# Side chains at the interface of a minibinder and a DUF721 protein

A lone tryptophan sits among the leucines, phenylalanines and charged residues of our binding site. The target is the DUF721 domain-containing protein from Caldisericum exile, and its partner is a helical minibinder of 67 residues.

Target sequence: METIKRGIDDFFERRGLLKKIKGFYPVVKWGEIVGEQLARYTRPLKYQDETIFIGVSSPLFKRELERMKDDLIRMIKEKSGEDTPVKYLNFRLIPFGEEKIKAKKKLKNIVENVEVELDKTDYDWIDSLLLCFKGDDKLKESFRNVLIAYRIAEKKMEKLGYKRCAKCGALFKGRGKLCPVCEIEDKKR

Starting binder: DEEEEAFYEEFRREVRKAMPRLAELAVNSPEKLEKLSEQPKVQRAFRYLLATGYGNNFDAFRRLLRQ

Folding the sequences together gives this model.
Amino acid sequence: METIKRGIDDFFERRGLLKKIKGFYPVVKWGEIVGEQLARYTRPLKYQDETIFIGVSSPLFKRELERMKDDLIRMIKEKSGEDTPVKYLNFRLIPFGEEKIKAKKKLKNIVENVEVELDKTDYDWIDSLLLCFKGDDKLKESFRNVLIAYRIAEKKMEKLGYKRCAKCGALFKGRGKLCPVCEIEDKKR
Amino acid sequence: DEEEEAFYEEFRREVRKAMPRLAELAVNSPEKLEKLSEQPKVQRAFRYLLATGYGNNFDAFRRLLRQ
């Protein structure tokens, strides 16, 4: 009974995940779906709960897109398939790119000046995770690059004084042995 | 938070480079994606890609990656 229930729960969790991935298709392929002109003034943000969230650069263009919702959903279905989980569009005004240029440049320079190298242990760990992607070489290579960038980021944080939480392993700065989240959970006894 | 995001900027960029292949499989070869997802580690990897590429929850999913 418990083994069968776990198998059923895993099946539904997996199908939910695959549906969510399919819902992300319009987010990832936005330019191909709507064309270069619309893509220039929009920025897909996320898929959540049957809804694609789209950032728009001006109020005037947002108003035009609101009028085009049914046409946009049809374009999404044409490219994603009629079984797409996408039902709704949500348009939000956002600024497109001038925001934190000075602050980000300063932090980026600090991080770029930290020198780190991955060692054999890092690559062994990465390779052990990649074994599960033997069914698609392109996805495998993409995920390898993700893991390399992840380990580089962690090593840079460690070199700049971040330490690992004794309970969960998350990198944090602080005096104690626990990250802020685990410290709060520990105090709730 | 802004400090942590500076460390993970390149990581997020690589995650977003991986998303096109995942999305392509979901639409064009769903049977292949379903077969890959039968492996629990692949399911976790897909969840990490979705949460990191277009989400903001790095800590929870970093912990899952270390399981």
């Amino acid at each position: 009974m418990e083994t069968i229930k776990r198998g059923i729960d895993d099946f539904f969790e997996r199908r939910g995940l695959l549906k969510k991935i399919k819902g992300f298709y319009p987010v990832v392929k936005w330019g191909e779906i709507v064309g270069e002109q619309l893509a220039r003034y929009t920025r897909p943000l996320k898929y959540q709960d049957e809804t694609i969230f789209i950032g728009v650069s001006s109020p005037l263009f947002k108003r035009e897109l609101e009028r085009m919702k049914d046409d946009l959903i049809r374009m999404i279905k044409e490219k994603s398939g009629e079984d797409t989980p996408v039902k709704y569009l949500n348009f939000r005004l956002i600024p497109f790119g001038e925001e934190k240029i000075k602050a980000k440049k300063k932090l980026k320079n600090i991080v770029e000046n930290v020198e780190v190298e991955l060692d054999k242990t890092d690559y062994d760990w990465i390779d052990s995770l990649l074994l599960c992607f033997k069914g698609d070489d392109k996805l495998k290579e993409s995920f390898r690059n993700v893991l390399i960038a992840y380990r580089i980021a962690e090593k840079k944080m460690e070199k700049l004084g971040y330490k690992r939480c004794a309970k969960c392993g998350a990198l944090f700065k602080g005096r104690g042995k626990l990250c802020p989240v685990c410290e709060i959970e520990d105090k709730k006894r | 938070d802004e400090e942590e995001e500076a460390f993970y900027e390149e990581f997020r960029r690589e995650v977003r480079k991986a998303m096109p292949r995942l999305a392509e499989l979901a639409v064009n070869s769903p049977e292949k994606l379903e077969k890959l997802s039968e492996q629990p580690k692949v399911q976790r990897a897909f969840r990490y890609l979705l949460a990191t590429g277009y989400g903001n929850n790095f800590d929870a999913f970093r912990r899952l990656l270390r399981q």

Every structure and outcome here is a computed prediction, with nothing measured experimentally. Each mutant is made from the reference, the best design so far, and compared with it. Replacements are always in the binder.

## 1. Glu2Ser, Leu25Ala and Gln43Asn

The Glu2Ser, Leu25Ala, Gln43Asn mutant is predicted to lose much of its affinity. In the starting binder, Gln43 of helix 3 lies against target Arg14 and Leu17, while Glu2 and Leu25 of helix 1 only graze the target. The mutant cannot be placed reliably, so its contacts are unknown and no single replacement takes the blame.

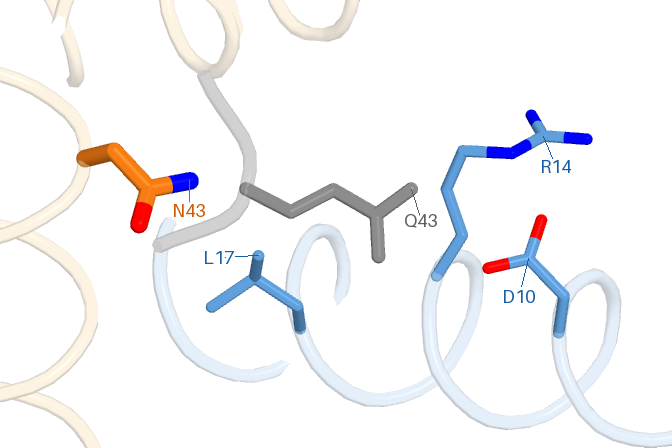
Gln43Asn laid onto the earlier pose, with the old side chain gray, the new one orange, and target Asp10, Arg14 and Leu17 blue. Each close-up shows one of several predicted models, with close polar atoms joined by dashes; the text follows the consensus of the predictions, so the two can differ.

## 2. Glu2Lys and Ser37Gly

With Glu2Lys and Ser37Gly, the complex is expected to be about as stable as before. Binder position 2 brushes target Leu107 with either charge. In helix 2, glycine keeps little of the serine's contact with target Arg14, and binder Glu34 loses its salt bridge to that arginine. These contacts seem dispensable here, and the reference is unchanged.

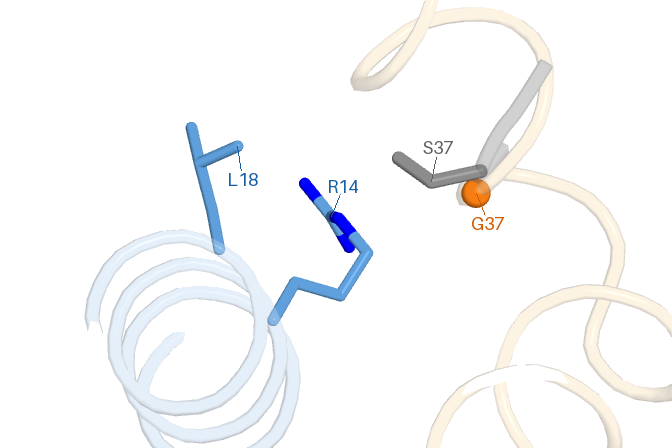
Ser37Gly beside target Arg14 and Leu18.

## 3. Ala18His

By the model's reckoning, Ala18His makes a far weaker binder than the reference. The helix 1 alanine rests on target Ser142, and histidine adds a hydrogen bond to it. However, binder Arg21 leaves target Leu139, and binder Lys32 loses its hydrogen bond to the backbone of target Gly135. The ring may be too bulky to let its neighbours settle.

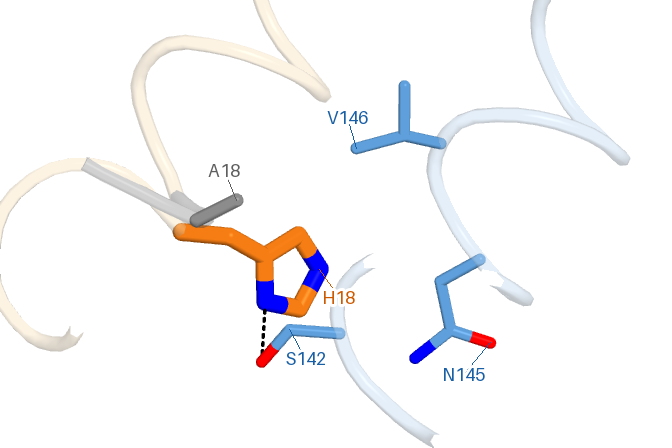
Ala18His with target Ser142, Asn145 and Val146.

## 4. Ala23Trp and Lys32His

For Ala23Trp with Lys32His, the computed result is much weaker binding. The tryptophan keeps alanine's contact with target Tyr25 but exchanges target Val28 for Lys22 and Ser80. The histidine gives up lysine's salt bridge to target Asp136 and hydrogen bond to Gly135. Either added bulk or release of that target loop could be responsible.

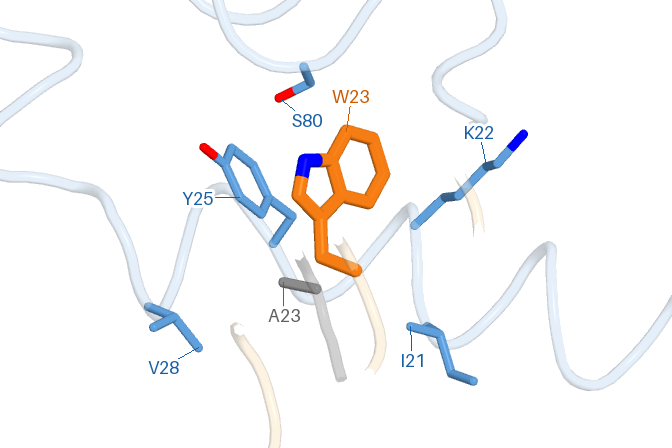
Ala23Trp among target Lys22, Tyr25, Val28 and Ser80.

## 5. Glu3Leu and Leu64Trp

Under Glu3Leu and Leu64Trp, the modelled interface becomes stronger. Binder position 3 trades a hydrogen bond to target Tyr162 for glancing contacts with target Leu107, Ile110 and Tyr162. In binder helix 4, Leu64 has no lasting partner, whereas tryptophan reaches target Phe143. Covering more hydrophobic surface plausibly helps, though neither replacement is tested alone. Both enter the reference.

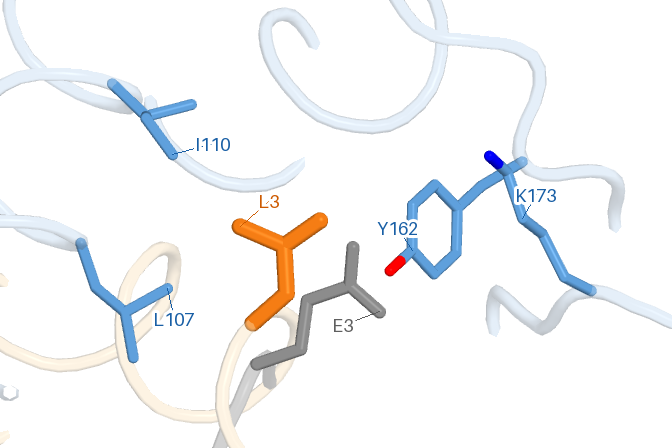
Glu3Leu near target Leu107, Ile110 and Tyr162.

## 6. Val15Met, Ala45Asn and Tyr54Arg

The Val15Met, Ala45Asn, Tyr54Arg mutant loses predicted affinity. Methionine keeps valine's contact with target Val146, but binder position 45 shifts from target Phe133 to Cys132. Arginine abandons the tyrosine's hydrophobic patch of target Phe24, Val27 and Val28 for target Lys46. Polar side chains probably suit these nonpolar surfaces poorly.

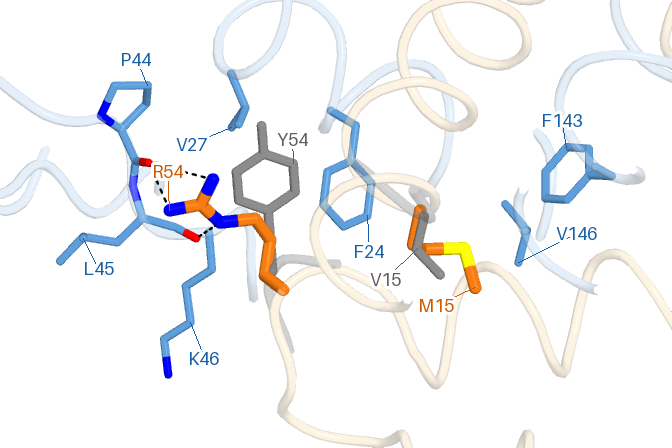
Tyr54Arg and Val15Met with target Phe24, Val27, Lys46 and Val146.

## 7. Ala26Val and Tyr54Phe

If the binder acquires Ala26Val and Tyr54Phe, the complex is predicted to be far less stable. Both positions keep their target partners: Ile21 and Lys22 for the valine, and Phe24, Val27 and Val28 for the phenylalanine. Elsewhere, binder Leu36 and Ala45 slip off target Gly135 and Phe133, but the contacts do not readily explain so large a loss.

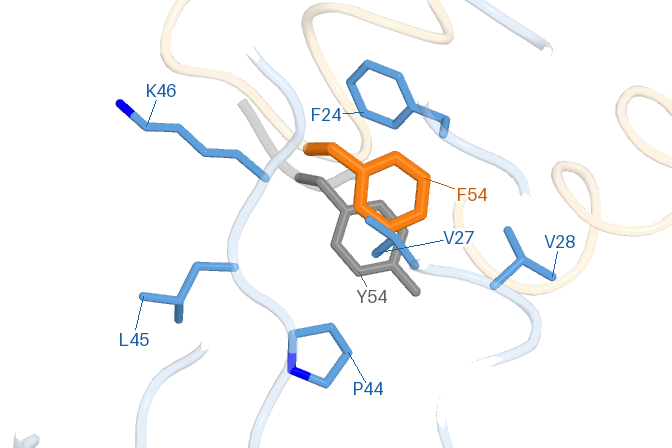
Tyr54Phe beside target Phe24, Val27 and Val28.

## 8. Phe7Met, Arg21Phe and Phe61Met

The model rates the Phe7Met, Arg21Phe, Phe61Met mutant a weaker binder than the reference. Binder Met7 occupies the ring's former place among target Val111, Lys156, Met157 and Leu160. Binder Phe21 removes a like charge near target Lys138 but forfeits the salt bridge to target Asp136, and binder Met61 loses a faint contact with target Val146. The missing bridge is one plausible cost.

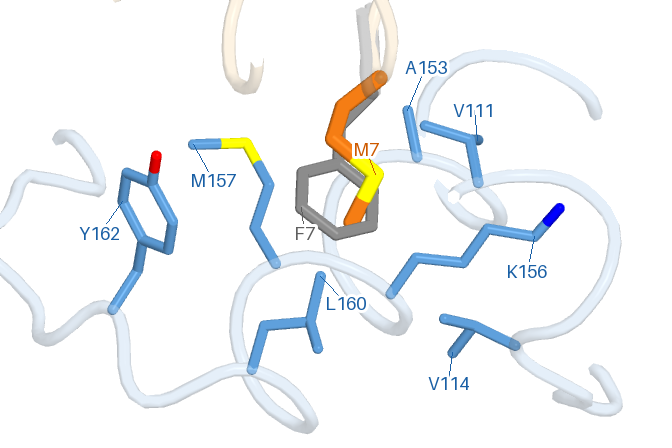
Phe7Met among target Val111, Lys156, Met157 and Leu160.

## 9. Ala45Leu

Computed binding for Ala45Leu is essentially unaltered. From helix 3, leucine keeps alanine's contact with target Phe133 and extends to Phe143. Other contacts come and go, with binder Phe46 leaving target Leu139, so gains and losses may cancel. The reference retains alanine.

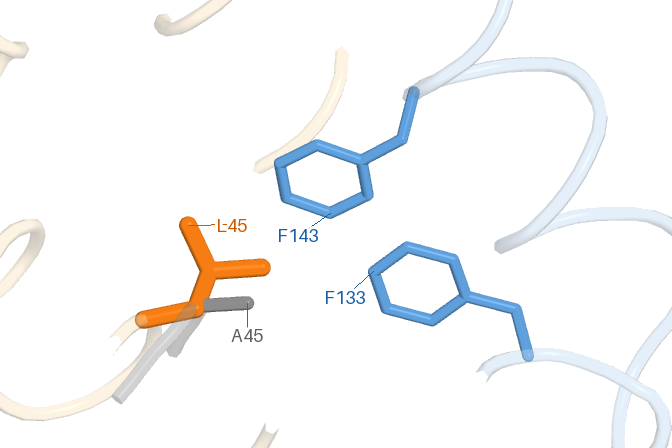
Ala45Leu with target Phe133 and Phe143.

## 10. Lys17Pro and Arg66Tyr

Under Lys17Pro and Arg66Tyr, the predicted interface becomes much weaker. Tyrosine replaces arginine's salt bridge to target Glu154 with a hydrogen bond and meets target Trp125. Proline loses only a light contact with target Ser142, but it lacks the backbone NH that a helix needs. Distortion of helix 1 would fit binder Tyr8 coming away from target Tyr150, Ala153 and Met157, although the proline is not tested alone.

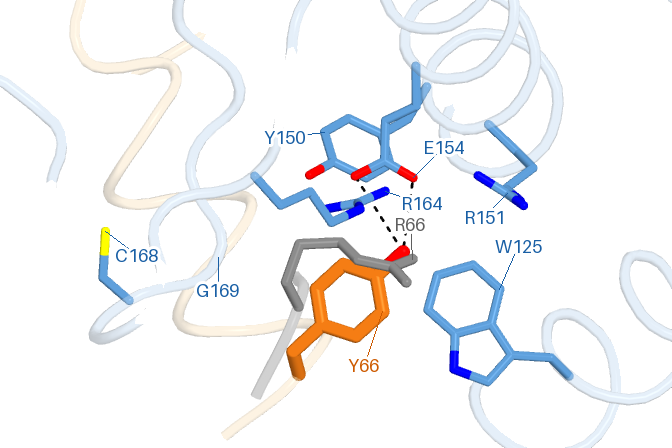
Arg66Tyr near target Trp125, Arg151, Glu154 and Arg164.

## 11. Leu22Tyr

The Leu22Tyr mutant suffers a large loss of predicted affinity. Leucine in helix 1 nestles against target Ile21, whereas tyrosine contacts target Leu139 instead. This hydrophobic space probably accommodates a compact aliphatic group better than a long ring with a polar tip.

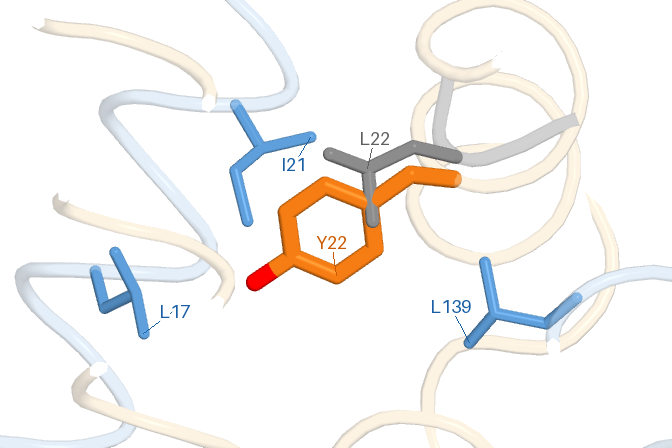
Leu22Tyr with target Leu17, Ile21 and Leu139.

## 12. Arg66Ala

Once the binder acquires Arg66Ala, the complex is expected to be more stable. The helix 4 arginine pairs with target Glu154 but also sits near target Arg151 and Arg164. Alanine fits against target Gly169 and hydrogen-bonds through its backbone to target Tyr150, while binder Tyr8 and Arg62 gain hydrogen bonds. Less repulsion and a closer fit may outweigh the lost salt bridge. This mutant becomes the reference.

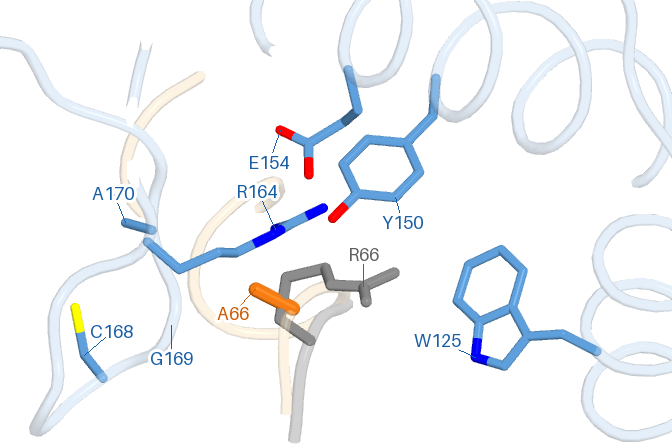
Arg66Ala near target Tyr150, Glu154, Arg164 and Gly169.

## 13. Arg21Lys, Ala45Ile and Phe61Ile

As modelled, the Arg21Lys, Ala45Ile, Phe61Ile mutant binds far more weakly than the reference. Lysine preserves the charge, yet hydrogen-bonds to target Ser142 instead of pairing with Asp136. Binder Ile45 retains contact with target Phe133 and Phe143, but binder Ile61 loses the ring's hold on target Phe143 and Val146. Shorter reach at binder positions 21 and 61 may be the trouble.

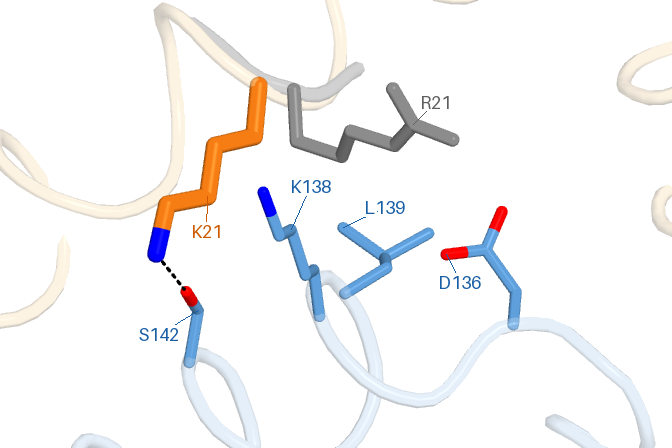
Arg21Lys with target Asp136, Lys138, Leu139 and Ser142.

## 14. Pro20Glu, Glu34Asp and Tyr48Ala

For Pro20Glu, Glu34Asp and Tyr48Ala, the calculation gives tighter binding. Where proline skims target Val28, glutamate lies against it and forms a salt bridge with target Lys29; it may also regularize helix 1. Binder Asp34 keeps the contact with target Leu18 and adds a salt bridge and a backbone hydrogen bond to target Arg14. Binder position 48 has no steady partner before or after. The new charge pairs are a likely benefit, though credit cannot be divided, and all three replacements join the reference.

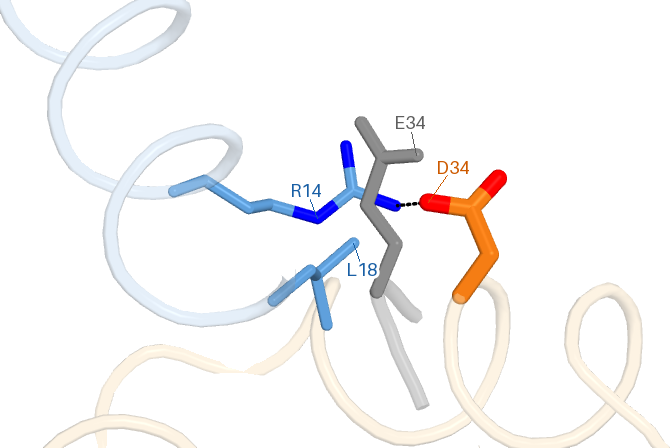
Glu34Asp beside target Arg14 and Leu18.

## 15. Met19Glu and Leu50Thr

With Met19Glu and Leu50Thr, the modelled interface weakens. Glutamate still meets target Phe24, but puts a charge where methionine offers a nonpolar chain. In helix 3, leucine covers target Lys20, Ile21 and Phe24, while the smaller threonine scarcely reaches the target. Both changes plausibly erode the same hydrophobic patch.

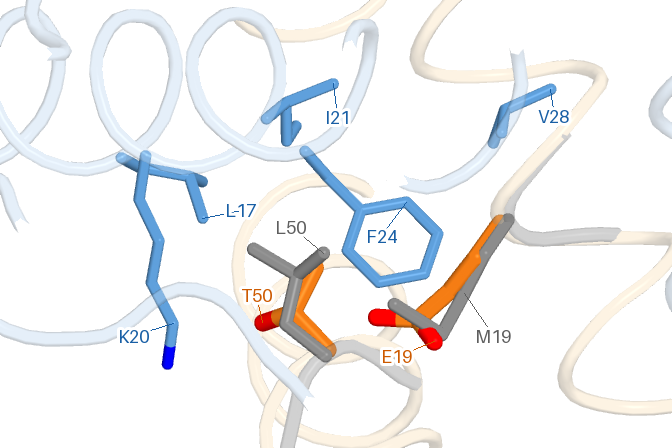
Leu50Thr and Met19Glu with target Lys20, Ile21 and Phe24.

## 16. Val27Leu

The Val27Leu mutant is predicted to lose affinity. Valine in helix 1 sits against target Tyr25 and Ser80, whereas leucine only brushes target Lys79 and Ser80. Nearby, binder Glu24 and Ala26 lose contact with target Lys29 and Ile21, respectively. Both side chains are hydrophobic, so shape is the likely cause.

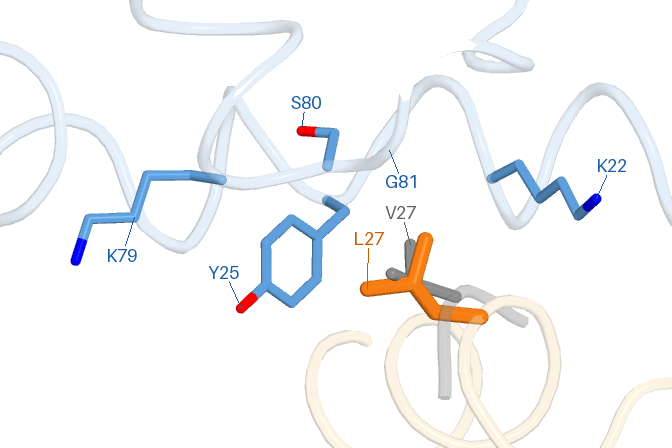
Val27Leu near target Tyr25, Lys79 and Ser80.

## The resulting design

The best design is mutant 14, carrying Glu3Leu, Pro20Glu, Glu34Asp, Tyr48Ala, Leu64Trp and Arg66Ala. Its predicted binding is far better than that of the starting binder, and its interface is modelled with confidence.

Final binder: DELEEAFYEEFRREVRKAMERLAELAVNSPEKLDKLSEQPKVQRAFRALLATGYGNNFDAFRRWLAQ

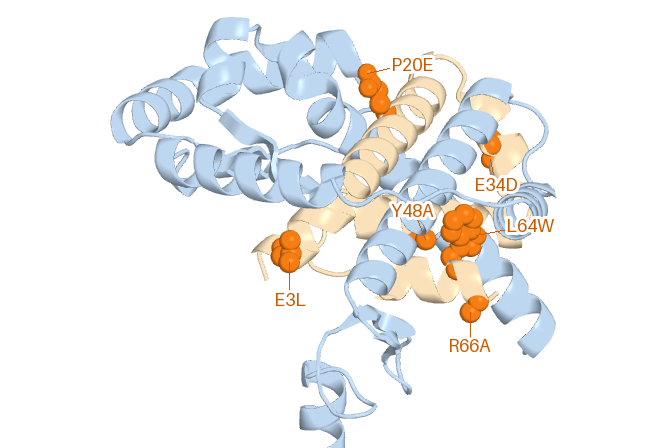
The final complex, with the target pale blue, the binder pale orange, and side chains that differ from the start as orange spheres.

## What this target wants from a binder

The predictions favor a broad, closely fitted hydrophobic interface. Binder Phe7, Tyr8 and Phe11 lay aromatic rings along the target helix bearing Val146, Tyr150 and Met157, joined by binder Phe61 and Trp64. Binder Met19, Leu22, Phe46, Leu50 and Tyr54 supply nonpolar surface around target Ile21 and Phe24.

Around these patches, the favored designs pair charges: binder Arg21 and Lys32 with target Asp136, binder Glu20 with target Lys29, and binder Asp34 with target Arg14. At binder position 66, close to target arginines, alanine is preferred to arginine.

The predictions argue against enlarging binder Ala18, Leu22 or Val27, although position 45 tolerates leucine. Less certainly, since these replacements come in combinations, they discourage proline within helix 1, polar substitutes on the hydrophobic patches, and giving up the salt bridges to target Asp136.